# Editing a minibinder against a Flavobacteriaceae CHRD domain-containing protein

The surface covered by the binder combines strand, helix and loops, with hydrophobic side chains lying among charged ones. It belongs to a CHRD domain-containing protein from Flavobacteriaceae, and the sequence used may be just one domain.

Target: MIKSYNLVMHKMVFFVLSGMLLTCSSEPLITSTSEADVTSLDSKITIQKDANKSNRLHFTASLKGSNETTPNDSNATGQAIVHINKEETMIHYKLIVSNIENVTMAHFHMGAAGTNGGVVVWLYDNRTGQPSGIFNGVLAEGYINESDLTGGLTGKTIGDLVEAIRDGLIYVNVHTTAIGSGEIRGQL

Starting minibinder, 93 residues: EEEEESEDDEQERQDRADKMMIKILDMASKGKKISFEFDKSTKTFTPESDDDNGSEFLELFGKNGHWDDEEFEILLQFFKFLNKHFGDDDDDQ

The two are predicted to dock like this:
Amino acid sequence: MIKSYNLVMHKMVFFVLSGMLLTCSSEPLITSTSEADVTSLDSKITIQKDANKSNRLHFTASLKGSNETTPNDSNATGQAIVHINKEETMIHYKLIVSNIENVTMAHFHMGAAGTNGGVVVWLYDNRTGQPSGIFNGVLAEGYINESDLTGGLTGKTIGDLVEAIRDGLIYVNVHTTAIGSGEIRGQL
Amino acid sequence: EEEEESEDDEQERQDRADKMMIKILDMASKGKKISFEFDKSTKTFTPESDDDNGSEFLELFGKNGHWDDEEFEILLQFFKFLNKHFGDDDDDQ
């Protein structure tokens, strides 16, 4: 529901801010207008990656509803298995699911845990075959090459995708008619 | 009728954030140290120095320094994740 989506986004931002304010257990000093009063937070972030830290070629993800940014109590589960060739020019994937109903799509997305990101690879598309019923087994298996990259990775290389996987910035999710934003999710 | 963000509009917004994330990863993969401040009230990211890395950072954010609440939160969570992930949690203990 649209109202629920807005509530979830407000809750995330509020949760971060209120985590600091609720420890006061005190005044509604945070009555929405006070955001202007907190204009100068000295919040600093440094990013520096060590060179050549990993040559990892095998990744797995356990998909479950509690990993979605709007967590759900679905009993569905999944396992994504990813193998990168030595040349880092092609990826083999296998996506296995259990106890899931009316699967419409499955993707690789670019995003850190707890965030939503854009589609960068399509793994499965059955939007026109609904209702499709309950499924258990290998939902999708195939190879990913440069021509399969989309969204923010359009025109990039498999090496770029591999780097994102190694950095924990690629997640797999499975969409259903019941939960269009995604029913089960796992980081690679 | 949907007056709200359509699936295509959401994908375009996520594409913008994804392109930013990829550029930051490219800078980091080249050994660059990226340091900046963020301000939740103005939804801004400001490089901590004006060296070559700060200039490249400003090129990314300077033209479109205004982020909506969702984009800012996505980017902030991404940066916090990279800070933690590249710092000391890289090991599979």

Nothing here was measured: the structures were modelled, and effects on binding were predicted from those models. Each mutant was built on and compared with the reference, the best design up to that point. All edits were to the binder.

## R13→F and E48→Q

R13→F with E48→Q loosened the binder's predicted hold on the target. The edits removed charges from helix 1 and a loop. Neither the start nor this mutant had a reliable pose, so contacts could not explain the difference. The start remained the reference.

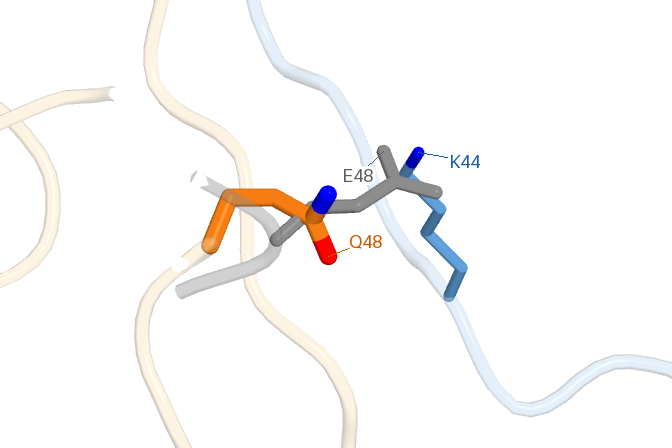
E48→Q near target K44, with the old binder laid onto the new pose, the old side chain gray, the new one orange and target residues blue. In every panel, a dashed line is a polar contact in that particular model; a bond that most other predictions lack is treated as absent in the text.

## F36→L and E48→W

For the F36→L, E48→W mutant, computed binding strength shrank. Strand 1 lost an aromatic ring and the loop gained one, but the binder again found no convincing placement, leaving the cause unknown. Both edits were dropped.

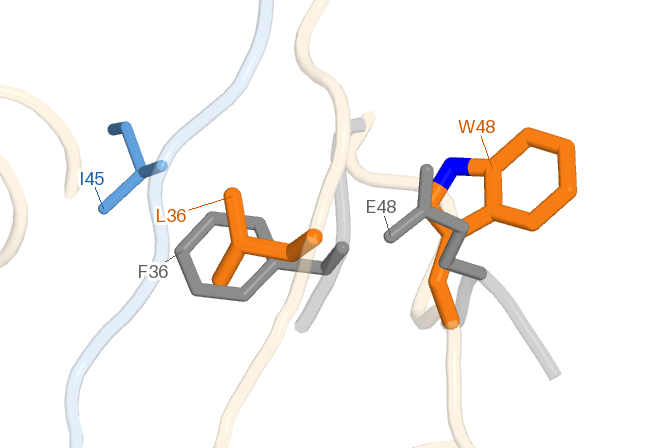
F36→L and E48→W with target I45, the old binder laid onto the new pose.

## A28→L, I34→L and F36→V

The predicted binding outlook for A28→L, I34→L and F36→V was positive, and a defined pose emerged. In strand 1, L34 and V36 made backbone hydrogen bonds with target I47 and I45. The side chains of L34 and of L28, in helix 1, rested against target I47. Strand pairing backed by hydrophobic packing probably anchored the binder, though no single edit could be credited. This became the reference.

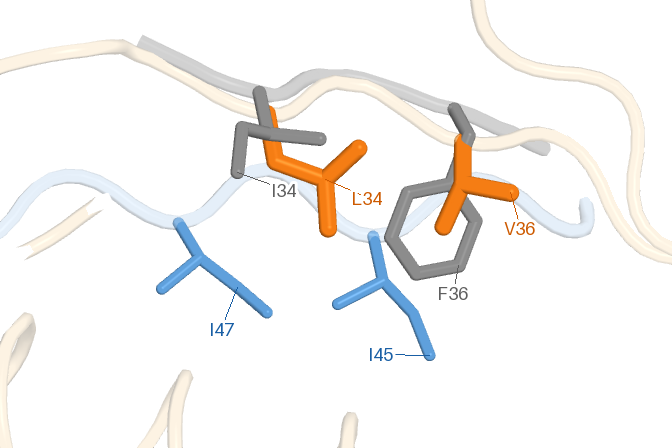
F36→V and I34→L with target I45 and I47.

## F78→A and N83→S

F78→A with N83→S made the modelled hold much tighter. In helix 3, F78 had lain against target L169, whereas A78 only grazed target A112, and binder L82 now reached L169. S83 kept the asparagine's hydrogen bond to the target T46 backbone but lost its packing on target I45. Smaller side chains may have let the helix seat better. Both edits were kept.

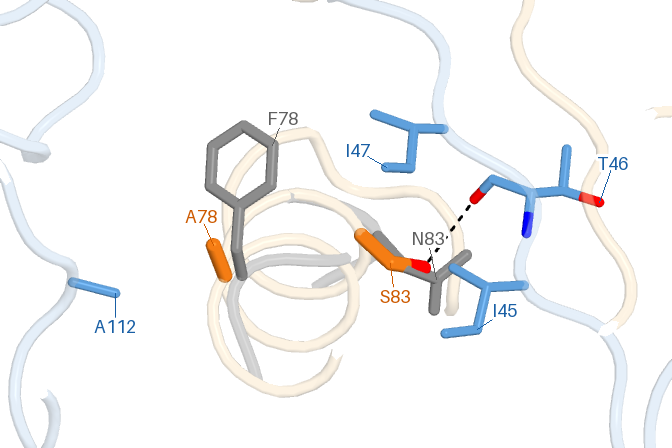
N83→S and F78→A with target I45, T46, I47 and A112, the old binder laid onto the new pose.

## E5→M and G87→R

With E5→M and G87→R, predicted binding strength stayed about level. Neither position, in an early loop and helix 3 respectively, touched the target consistently before or after. The pose shifted, bringing binder Q14 against target N116 and binder H85 against target D167, but the reference stood.

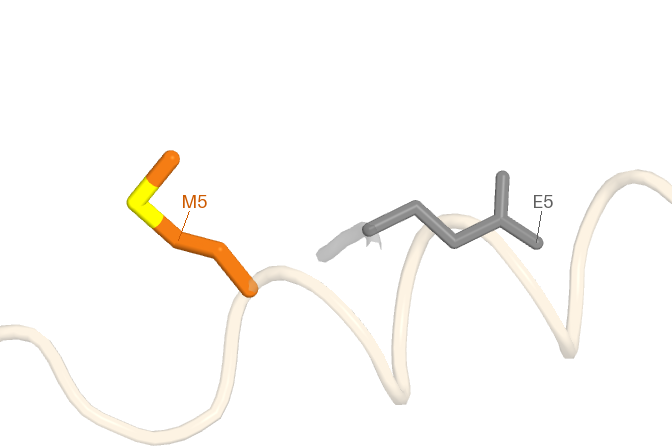
E5→M, with no target residue close enough to draw.

## D18→I and S29→K

For D18→I and S29→K, both in helix 1, the computed outlook was favorable. D18 had touched target M110 and hydrogen-bonded to the target G118 backbone. I18 gave up that bond and packed against target M110, G118, G152 and L153, a largely nonpolar patch likely to suit isoleucine better than a charge. S29 had only brushed target K49 and E163, while K29 formed a salt bridge with E163. Binder D15 also gained a hydrogen bond to the target G152 backbone. The pair was carried forward.

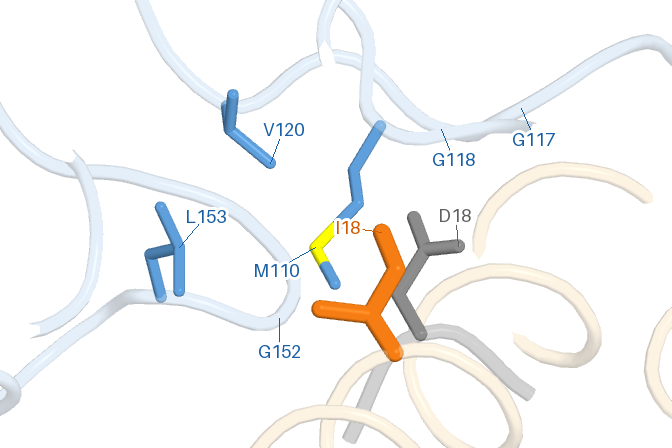
D18→I among target M110, G118, G152 and L153.

## D15→R, K19→M and F79→L

D15→R, K19→M and F79→L left the predicted grip far looser, with no dependable pose. In helix 1, D15 had contacted target G151 and G152, and K19 had lain against G152. In helix 3, F79 had covered target I45 and I47. Disturbing either patch could have caused the loss, and the mutant was discarded.

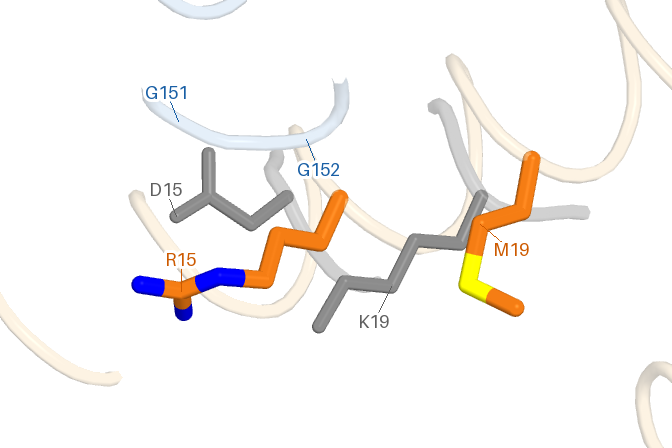
D15→R and K19→M near target G151 and G152, the mutant laid onto the reference pose.

## I18→A, L34→I and L82→V

Modelled binding strength fell sharply for I18→A, L34→I and L82→V, and the pose became uncertain. I18 had filled the patch around target M110, L34 had packed against target I47, and L82 had spanned target I47 and L169. Shortening two side chains and moving the branch point of another plausibly weakened the hydrophobic fit. None was kept.

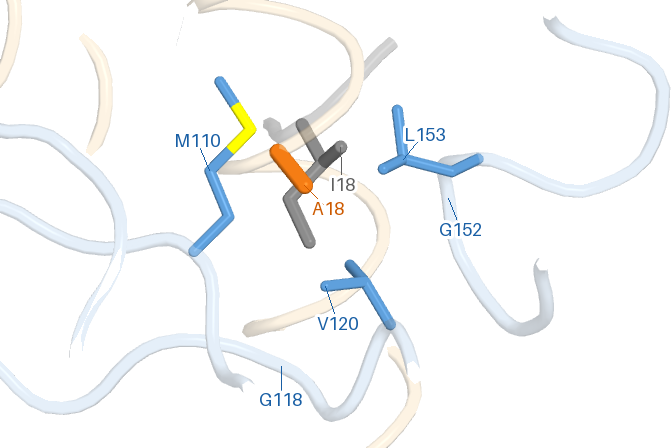
I18→A near target M110, G152 and L153, the mutant laid onto the reference pose.

## K19→Y, F38→R and S83→M

The predicted outlook for K19→Y, F38→R and S83→M was strongly negative, and no reliable pose remained. In strand 1, F38 had paired with the target S43 backbone and packed against target D42, S43 and I45, so arginine may have brought charge where a ring fitted. The other edits replaced K19 beside target G152 and removed the hydroxyl of S83 near target T46. The reference was unchanged.

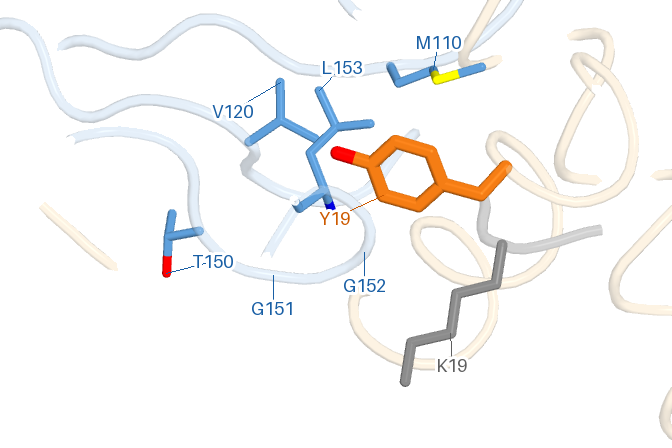
K19→Y near target G151, G152 and L153, the mutant laid onto the reference pose.

## D15→N and K19→R

D15→N with K19→R greatly loosened the computed hold, again leaving no settled pose. Although both edits were conservative, they altered residues lying against the target G151–G152 loop. Glycines expose their backbone to close approach, so even modest changes in shape might matter here. The pair was dropped.

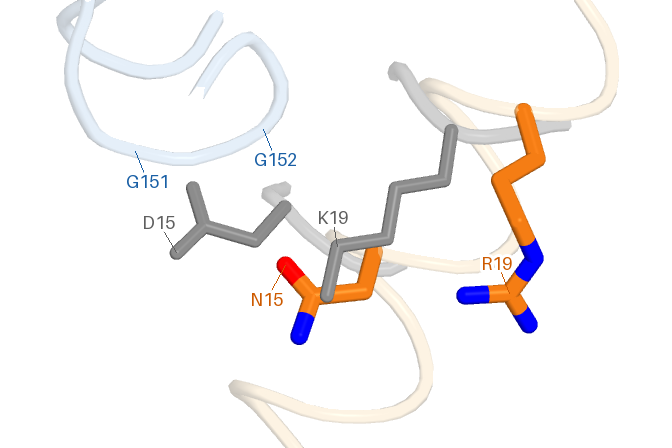
D15→N and K19→R near target G151 and G152, the mutant laid onto the reference pose.

## K33→L and H85→K

For the K33→L, H85→K mutant, predicted binding strength persisted at about the same level. Loop residue 33 still lay against target T46 and Q48, suggesting that this contact needed no charge. In helix 3, lysine touched target D167 as histidine had. Binder G31 gained a backbone hydrogen bond to target Q48, but the reference stayed.

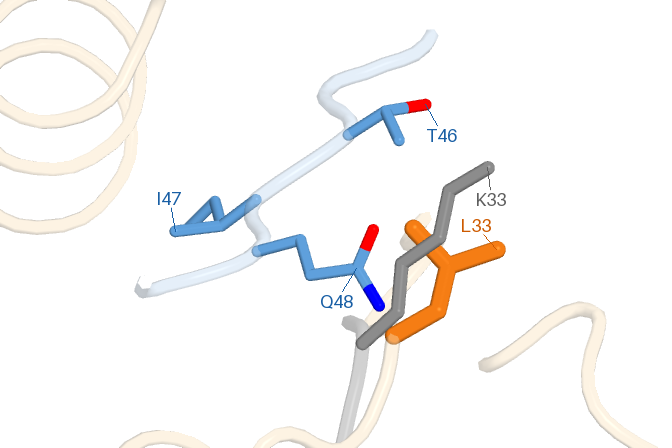
K33→L with target T46, I47 and Q48.

## F81→T and F86→Y

The modelled outlook for F81→T and F86→Y, both in helix 3, was positive. T81 kept the contact with target L169 and gave up those with target A112 and G168. Y86 left target I47 and Q48, stayed against target K49 and D167, and added a hydrogen bond to D167. A ring bearing a hydroxyl probably suited this charged edge, though the edits were not separated. The mutant became the reference despite losing the salt bridge from binder K29 to target E163.

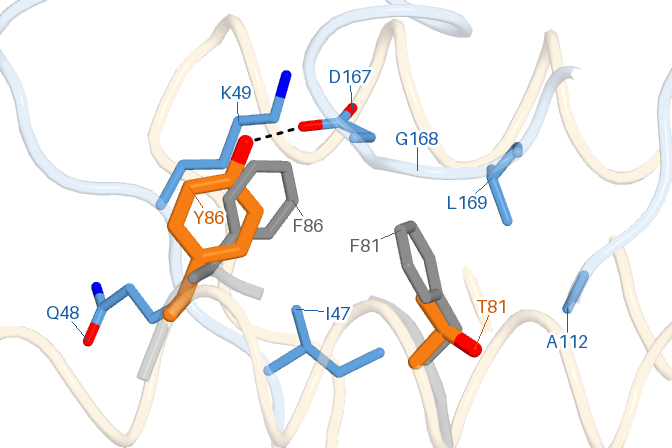
F86→Y and F81→T with target K49, A112, D167 and L169, the old binder laid onto the new pose.

## V36→L, K80→L and D88→Y

V36→L, K80→L and D88→Y left the predicted hold much as it was. L36 preserved the backbone bond to target I45, and L80 in helix 3 packed on I45, which lysine had hardly reached. Loop residue 88, previously without a steady contact, met target T46 and Q48 and formed a backbone bond with T46. Losses elsewhere, including binder L82 against target L169, may have offset these gains. The edits were not adopted.

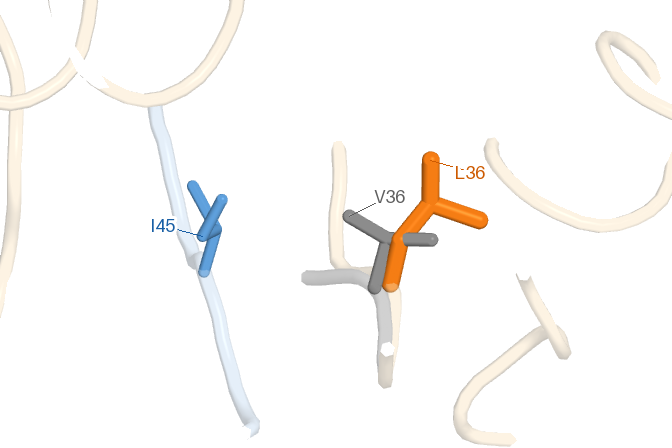
V36→L beside target I45.

## D15→N and E37→T

With D15→N and E37→T, computed binding strength held roughly steady. N15 reproduced the aspartate's packing on target G151 and G152 and its hydrogen bond, while residue 37 in strand 1 moved from target K44 to S43. This tolerance of asparagine pointed to K19→R as the likelier cause of the earlier loss with D15→N. The reference was retained.

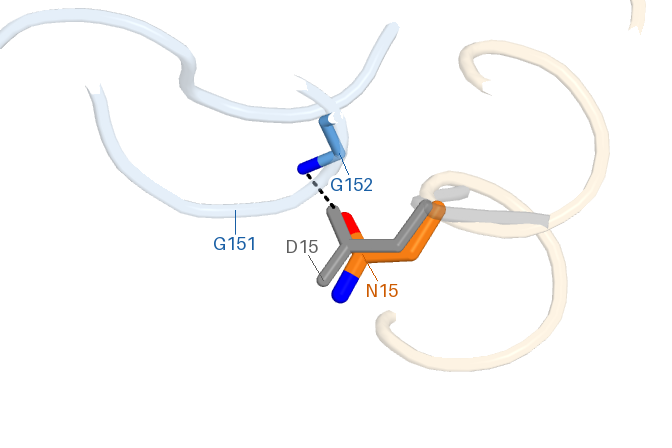
D15→N with target G151 and G152.

## S35→T, E48→D and S83→A

The predicted outlook for S35→T, E48→D and S83→A was very poor. S35 in strand 1 and S83 had hydrogen-bonded to target T46, and binder E48 had formed a salt bridge with target K44. The pose shifted, and none of the replacements kept a steady contact. Aspartate may have been too short and alanine lacked a hydroxyl, but the effects could not be disentangled. All were dropped.

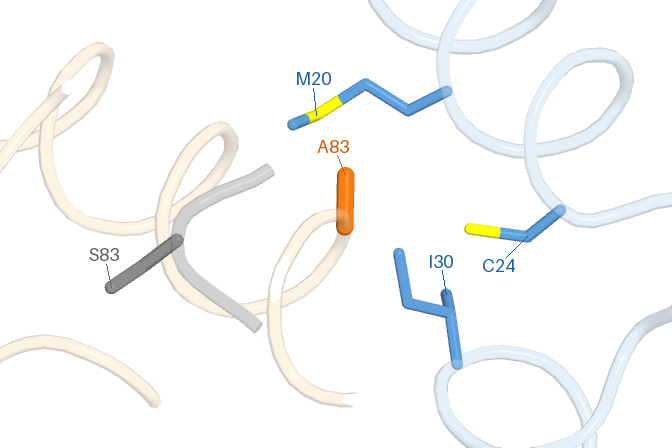
S83→A with target M20, C24 and I30, the old binder laid onto the new pose.

## D26→K, D39→N and H85→K

D26→K, D39→N and H85→K tightened the modelled hold. In helix 1, D26 had sat near the like charge of target D160, and K26 formed a salt bridge there instead. Binder K29 also regained its bridge to target E163. N39 in strand 1, like the aspartate, made no steady contact. K85 traded histidine's hydrogen bond to the target R166 backbone for packing on target D167. Since H85→K had appeared earlier without a gain, the charge reversal was the likeliest contributor. All three were kept.

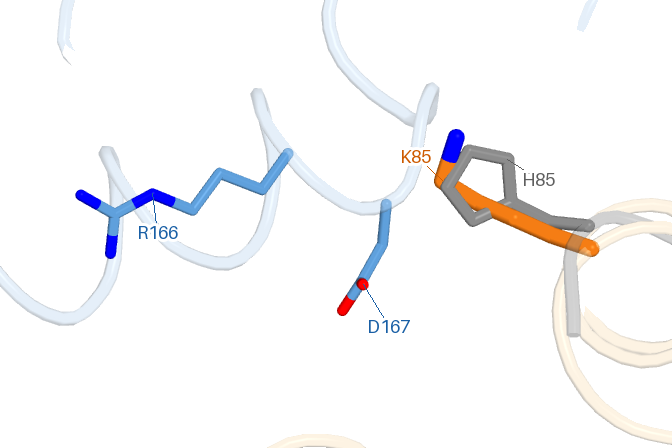
H85→K with target R166 and D167, the old binder laid onto the new pose.

## E48→Q, D69→L and F79→Y

Predicted binding strength dropped steeply for E48→Q, D69→L and F79→Y, and the pose was no longer reliable. D69 in helix 3 had made no steady contact. Glutamine could not sustain the salt bridge from binder E48 to target K44, and tyrosine added a polar group to a ring that had packed on hydrophobic target I45. Either could explain the loss, and the reference stood.

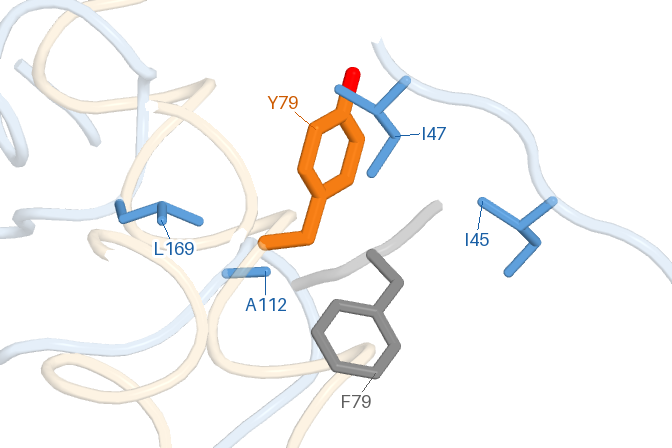
F79→Y near target I45, I47, A112 and L169, the mutant laid onto the reference pose.

## The final design

The best design was the mutant that added D26→K, D39→N and H85→K. It had a confidently modelled interface and was predicted to bind far better than the start.

Final sequence: EEEEESEDDEQERQDRAIKMMIKILKMLKKGKKLSVEFNKSTKTFTPESDDDNGSEFLELFGKNGHWDDEEFEILLQAFKTLSKKYGDDDDDQ

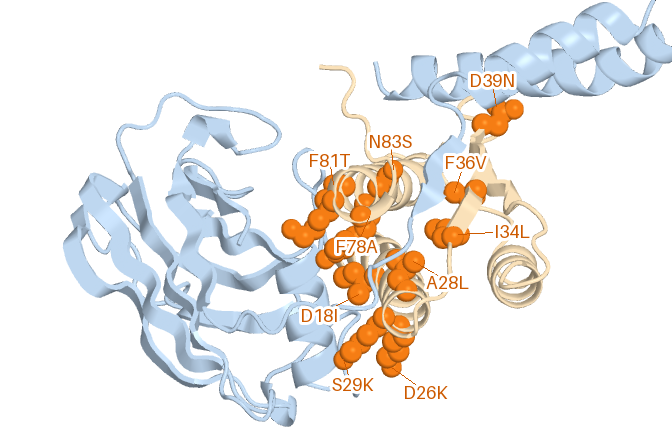
The final complex, with the target pale blue, the binder pale orange and side chains that differ from the start as orange spheres.

## What the target wants from a binder

The predictions favored a strand, binder L34, V36 and F38, paired with the backbone of target I47, I45 and S43. Around it, they favored hydrophobic side chains at binder 28, 34, 38, 79 and 82 covering target I45, I47 and L169, with I18 on the patch around target M110 and L153. Smaller residues at binder 78, 81 and 83 accompanied gains.

At the polar edges, the models favored lysines at binder 26 and 29 facing target D160 and E163, tyrosine at 86 bonding to target D167, and glutamate at 48 facing target K44. Aspartate or asparagine served at binder 15, beside target G152.

The predictions argued against an acid facing target D160 and against trimming I18 and L82. Every mutant that replaced binder K19, E48, F79 or S83 also fared worse, although those edits always came with others, so their individual costs remained inferences.